A phenylalanine on a helix of the target lies against both the framework and the CDR3 loop of a 121-residue nanobody. The target is the Carboxydocella cell fate regulator YlbF, of the YheA/YmcA/DUF963 family.

Target sequence: MSKVIEKARELAFALSECPELKEVREAEIAMNKDPEALEIIAEFQEKQQEFQEAFFAGRELTPEQELVRAAIESKMENNPSIRRYLEAQHQLEKLLQTVNTVIGQALSGDSACGSGGCASCGSTCG

Starting nanobody: QVQLVESGGRLVQTGGSLRLSCAASGDTLRILNVGWFRQAPGKEREFVAAISWSGGDTYYADSVAGRFTISRDNAKNTVALQMNSLKPEDTAIYYCAAQREILGMPLRNYWGQGTQVTVSS

The two are predicted to dock like this:
Amino acid sequence: MSKVIEKARELAFALSECPELKEVREAEIAMNKDPEALEIIAEFQEKQQEFQEAFFAGRELTPEQELVRAAIESKMENNPSIRRYLEAQHQLEKLLQTVNTVIGQALSGDSACGSGGCASCGSTCG
Amino acid sequence: QVQLVESGGRLVQTGGSLRLSCAASGDTLRILNVGWFRQAPGKEREFVAAISWSGGDTYYADSVAGRFTISRDNAKNTVALQMNSLKPEDTAIYYCAAQREILGMPLRNYWGQGTQVTVSS
């Protein structure tokens, strides 16, 4: 097993135990116990297909649709359990971006990872 | 807030190729899809191609399938549209658009200013 893979497994374990991920999980549980939050999410779920269809049609939302979109956004911003969940997700995403930045800095300064030259290190997804 | 800047539009000959680029900046962590749309003179804006931000899934309009390829460069936060076998009917202003998600669902879209592509006979 390469040293790189060994360290990647150690990173994965640290991520699985990190407080950011714990908070996402706890915030999700709390949000799922909040009837008001569930109602807001259900309203959003009913309308999201409409927003998706407008995007793929290349259309702006109508003024009526925009009012509904803005109202849903406002309700989510004003619900404490939804806000907690969104903030938790944001903090986890920031952590992951920091990890990616650290990895990217190592690659930009030296030889390619693995065997010399990442000839096909093209975009795998992601 | 997401800001989108297109580049690469120009005049090309029928049968030629062109690569458009869209640079995304701002809060790019919550993007669900990025896509290309076009508006020809006297027509409504129409979908061309899209790519999912996280999964790399691609979607194409029937009119461009097999000729255009959308791709993402994760390191540069850019999305590119490689346009091959260009035809005069591909002449349009090409817009980049990003679909922002909340709770895994689309909520808000952002649009660039557009870049002109002209395909001469």

Residues are numbered sequentially along each chain, without an antibody numbering scheme. The phenylalanine is target F55, and together with F56 and G58 it meets one face of the binder. The binder's CDR3 extends over a helical surface that includes target F44, M76 and L86, while CDR1 lies by target E93. All structures and binding outcomes here are computed predictions, and none has been measured. Each round makes one replacement in the best design so far.

Round 1 makes the replacement A97E in CDR3, where the alanine rests against target F55. The A97E variant is predicted to bind the target far worse. It has no reliable modelled pose, so the reason must be inferred: a space that suits a methyl group beside an aromatic ring probably cannot take a longer, charged side chain. A97 stays.

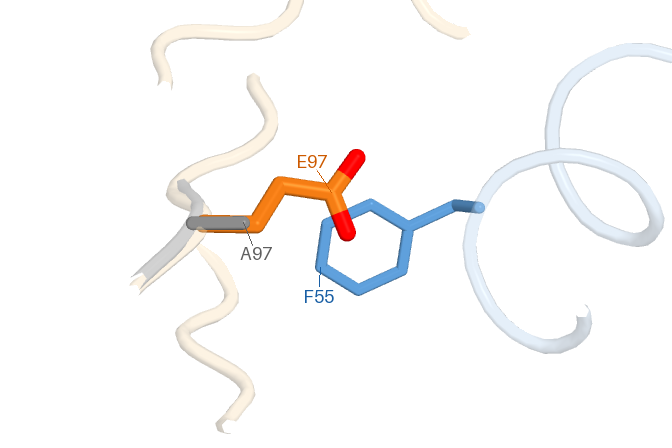
A97E laid onto the earlier design's pose beside target F55, with the old side chain in gray, the new one in orange and the target in blue. In every panel, a dashed line is a polar contact in that particular model; the text goes by what most predictions agree on, which may be fewer bonds.

Round 2 tries L103I, at a CDR3 leucine that touches target I41, Y85 and L86. Once L103I is in the sequence, affinity is expected to be much lower, and the binder cannot be placed with confidence. Isoleucine is the same size as leucine but branches closer to the backbone, which suggests that shape matters at this hydrophobic patch. The leucine is retained.

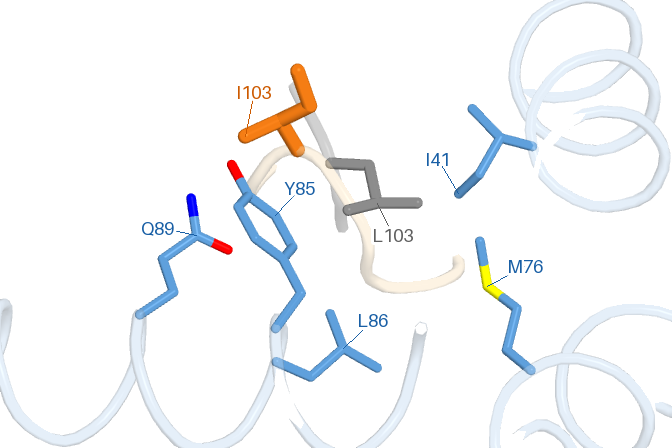
L103I among target I41, M76, Y85, L86 and Q89.

In round 3 the replacement is Q99D. This CDR3 glutamine forms a hydrogen bond with target Q52 and leans on F55. The predicted effect is a far looser hold on the target, with no dependable pose. Aspartate may be too short to reach Q52, and it would bring a charge close to the F55 ring. The starting sequence remains the best design so far.

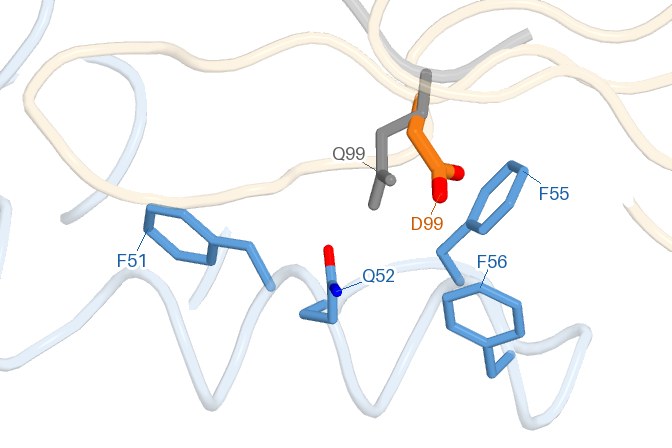
Q99D superimposed on the earlier pose, with target F51, Q52, F55 and F56.

Round 4 introduces I102V, where the CDR3 isoleucine sits against target F44, M76 and L86. The I102V variant is predicted to bind better. Valine touches the same residues, so the contacts alone do not explain the gain. Perhaps a side chain that keeps the branching but is one carbon smaller fits with less crowding. I102V is carried forward.

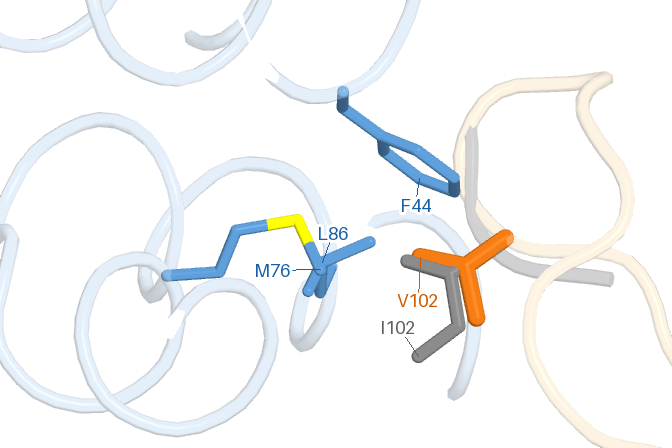
I102V against target F44, M76 and L86.

Round 5 tests L107F, at a CDR3 leucine in contact with target F44, R69 and E73. With L107F in place, computed affinity is lower. The ring keeps those partners and adds target Q48, F51 and I72, but other contacts shift: binder L103 gains target F44 and loses I41, and binder R30 no longer lies against target E93. The extra bulk seems to disturb the fit elsewhere, so touching more of the target need not help. L107 stays.

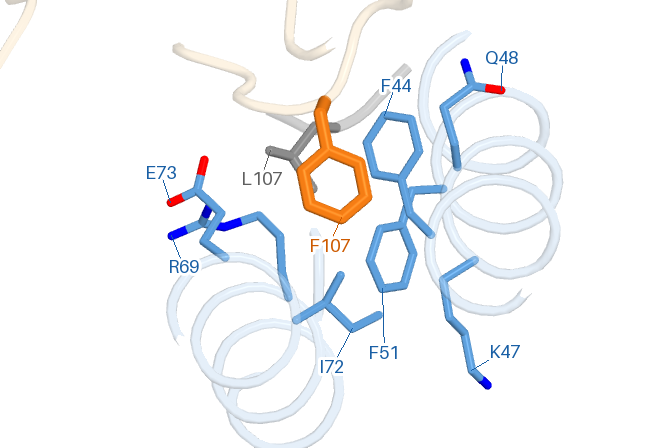
L107F with target F44, Q48, F51, R69, I72 and E73.

Round 6 makes M105L in CDR3, where the methionine lies along target F44, Q45 and Q48. The modelled hold on the target becomes much looser, and no convincing pose emerges. A flexible, unbranched methionine may follow this stretch of helix in a way that the shorter, forked leucine cannot. The replacement is dropped.

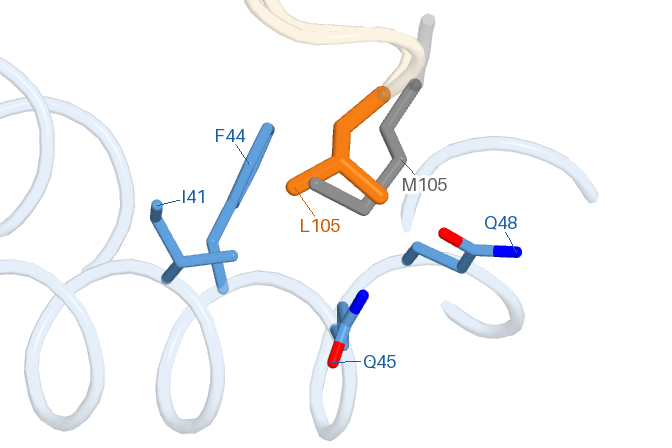
M105L beside target I41, F44, Q45 and Q48.

Round 7 moves to CDR1 with L29Y. In the best design so far, this leucine touches target E93 and Q97. The L29Y variant is computed to bind the target better. Tyrosine keeps the contact with E93, gives up Q97, and both rests on target H90 and forms a hydrogen bond with it. A ring with a polar tip plausibly suits this polar edge of the site better than a purely aliphatic group does. L29Y joins I102V.

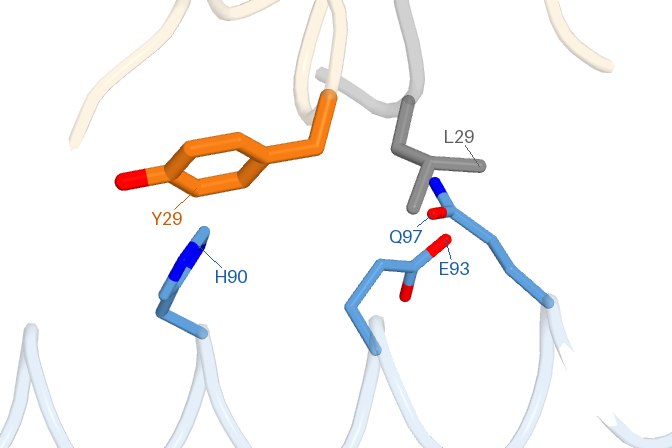
L29Y near target H90, E93 and Q97.

Round 8 tries N33W, at a CDR1 asparagine that touches target F55. Once N33W is in the sequence, predicted affinity is essentially unchanged. Tryptophan reaches target F56 as well as F55, and the contacts do not show why this added aromatic surface brings no benefit. The design keeps N33.

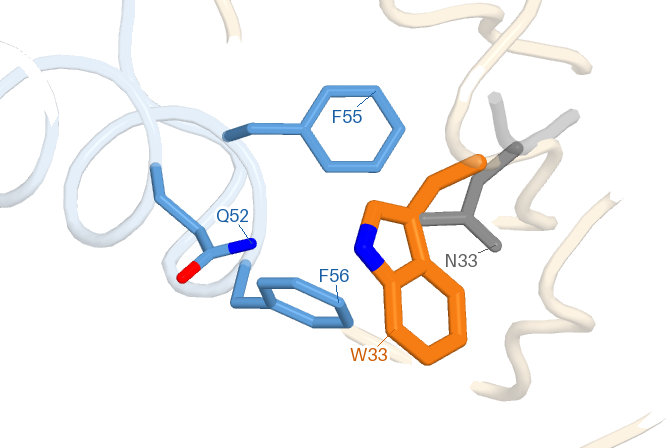
N33W with target Q52, F55 and F56.

In round 9 the replacement is M105S, at the methionine that spans target F44, Q45 and Q48. The expected effect is a far looser hold, and the variant has no trustworthy pose. Small, polar serine would leave much of that surface uncovered. Like the leucine result, this suggests a need for the reach of methionine, which is retained.

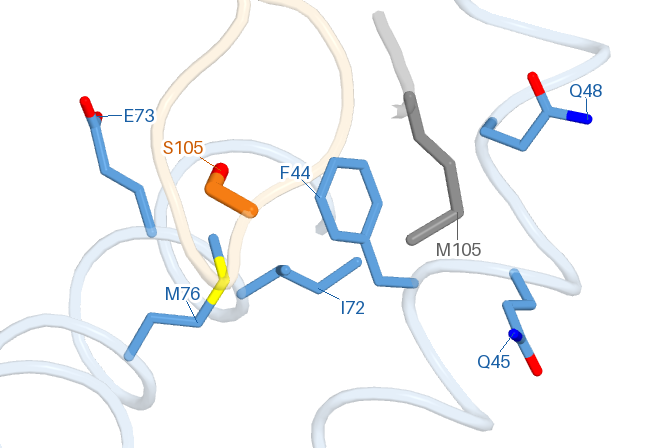
M105S laid onto the earlier pose, with target F44, Q45, Q48, I72, E73 and M76.

Round 10 tests Y29N, replacing the tyrosine that bonds to target H90 and lies against H90 and E93. The Y29N variant is predicted to bind far worse, and its position on the target is uncertain. Asparagine can form hydrogen bonds too, but it probably lacks the length and flat surface needed to engage H90 in the same way. Y29 stays.

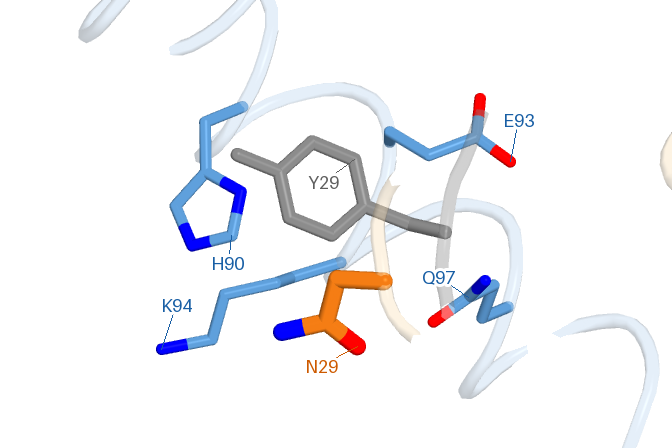
Y29N beside target H90, E93, K94 and Q97.

Round 11 introduces P106H, where the CDR3 proline contacts target Q48 and Q52. With P106H in the sequence, modelled affinity falls sharply, and no reliable complex is found. Proline restricts the backbone and may hold the loop so that its neighbours M105 and L107 face the target. Histidine would remove that restraint while adding bulk. The proline is kept.

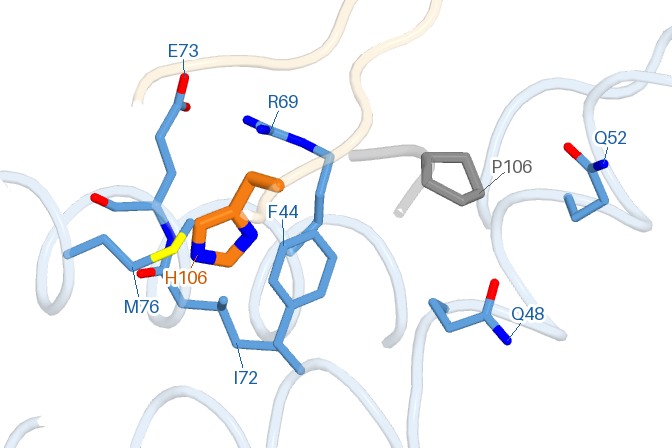
P106H superimposed on the earlier pose, with target residues including F44, Q48 and Q52.

Round 12 makes R108L. This CDR3 arginine forms a salt bridge with target E73, but also sits near the positive charge of target R69. The computed hold on the target is much looser, with no well-defined pose. Leucine removes the attraction and the possible repulsion together, so the salt bridge appears to be worth more than the nearby like charge costs. R108 remains.

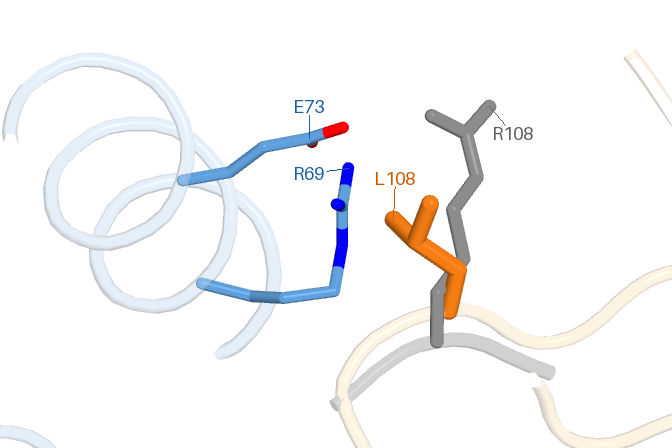
R108L with target R69 and E73.

Round 13 tries Y29K, at the CDR1 tyrosine that meets target H90 and E93. The Y29K variant is expected to bind far worse and cannot be placed reliably. Lysine could in principle pair with E93, but a flexible charged chain seems a poor substitute for the ring. Binder R30, which pairs with E93 in the starting design, also already supplies a positive charge here. The tyrosine is retained.

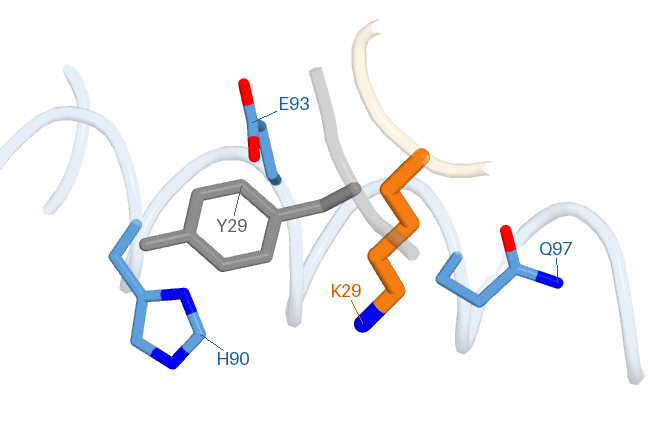
Y29K near target H90, E93 and Q97.

In round 14 the replacement is N109M, at a CDR3 asparagine that rests on target F55. Once N109M is present, predicted affinity is far lower, and no credible pose results. Methionine often sits well against aromatic rings, so the known contact offers little explanation. The longer chain may not fit, or the asparagine may help to shape the base of the loop. N109 stays.

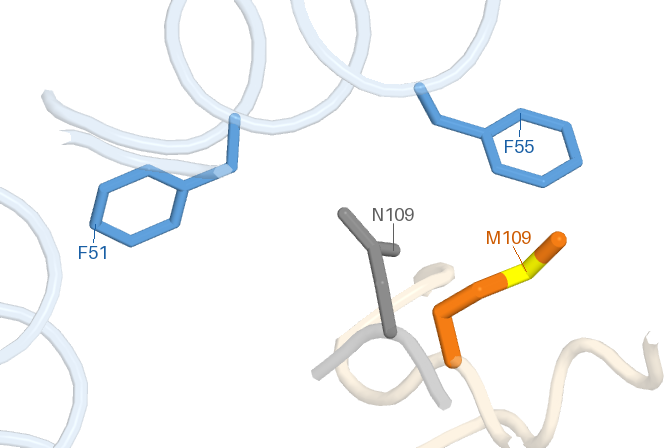
N109M beside target F51 and F55.

Round 15 tests Y29R, exchanging the ring that lies on target H90 and E93 for an arginine. The predicted effect is a far looser hold, again without a dependable pose. Arginine offers length, a flat end group and hydrogen bond donors, yet these are apparently not enough. Taken with leucine, asparagine and lysine, it suggests that this position prefers a large, uncharged side chain. Y29 is kept.

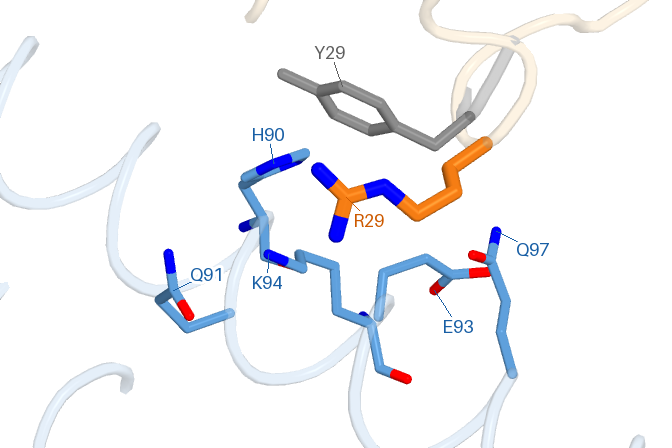
Y29R laid onto the earlier pose, with target H90, Q91, E93, K94 and Q97.

Round 16 introduces A98L, at a CDR3 alanine that only grazes target F55. The A98L variant is predicted to bind the target better. Leucine has equally marginal contact with F55, so the interface does not account for the gain. One possibility is that it fills space within the nanobody and steadies the loop. A98L is carried forward with L29Y and I102V.

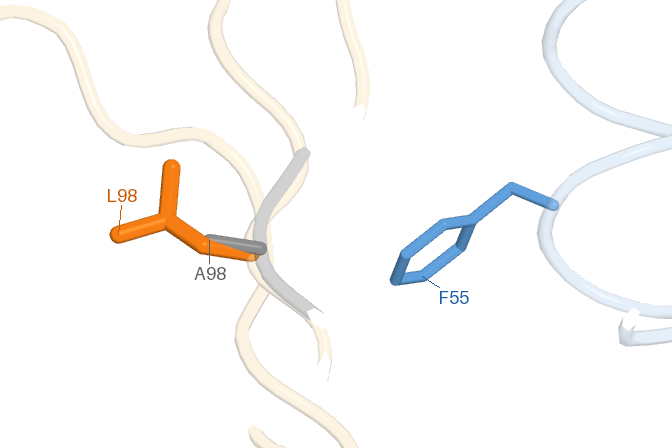
A98L near target F55.

Round 17 makes M105L on this updated background, where the methionine still lies along target F44, Q45 and Q48. With M105L in the sequence, computed affinity is lower, although the drop is smaller than in round 6. This time a pose is obtained, and leucine touches the same target residues. The loss probably reflects how closely each side chain fits them. M105 is retained.

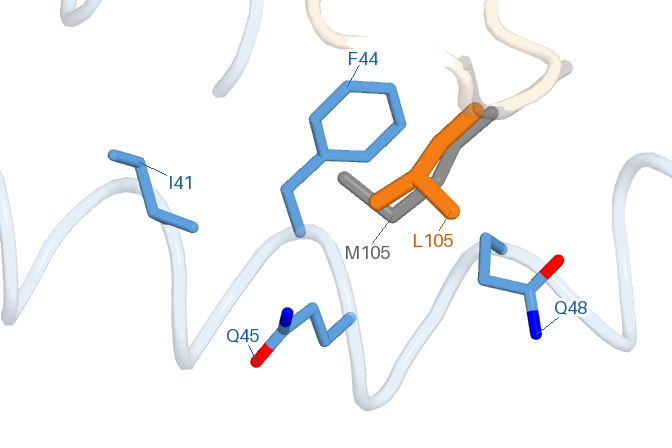
M105L with target I41, F44, Q45 and Q48.

The best design overall is L29Y/A98L/I102V. It is predicted to bind far better than the starting nanobody, and its interface is modelled with moderate confidence. In this model binder Y29 still lies against target H90 and E93, but the hydrogen bond to H90 is no longer seen, so that bond is a less secure explanation than the packing of the ring.

Final sequence: QVQLVESGGRLVQTGGSLRLSCAASGDTYRILNVGWFRQAPGKEREFVAAISWSGGDTYYADSVAGRFTISRDNAKNTVALQMNSLKPEDTAIYYCALQREVLGMPLRNYWGQGTQVTVSS

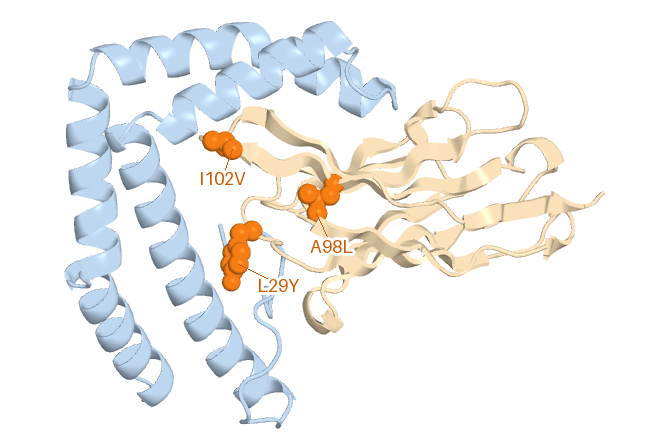
The whole final complex, with the target in pale blue, the binder in pale orange and the side chains of L29Y/A98L/I102V as orange spheres.

The predictions favor a binder whose CDR3 lays closely fitted hydrophobic side chains over target I41, F44, M76, Y85 and L86. That means a compact valine at binder position 102, leucines at 103 and 107, and a flexible methionine at 105, with proline at 106 against target Q48 and Q52. Hydrophobicity alone is not sufficient, since even L103I, M105L and L107F lower predicted affinity. Beside this patch, binder R108 is favored as a partner for target E73 despite the nearby R69.

Around target F55, the predictions favor keeping the binder's small A97, its N109, and its Q99 with the hydrogen bond to target Q52. Acidic replacements at 97 and 99 and methionine at 109 are best avoided, and tryptophan at 33 adds no clear benefit. Leucine is preferred to alanine at 98, perhaps indirectly. Binder F37, R45, F47, A50 and W111 complete the contact with target F55, F56 and G58, although their tolerance for replacement is untested. Facing target H90 and E93, binder position 29 is predicted to do best with the uncharged ring of tyrosine, and poorly with a short amide or a positive charge.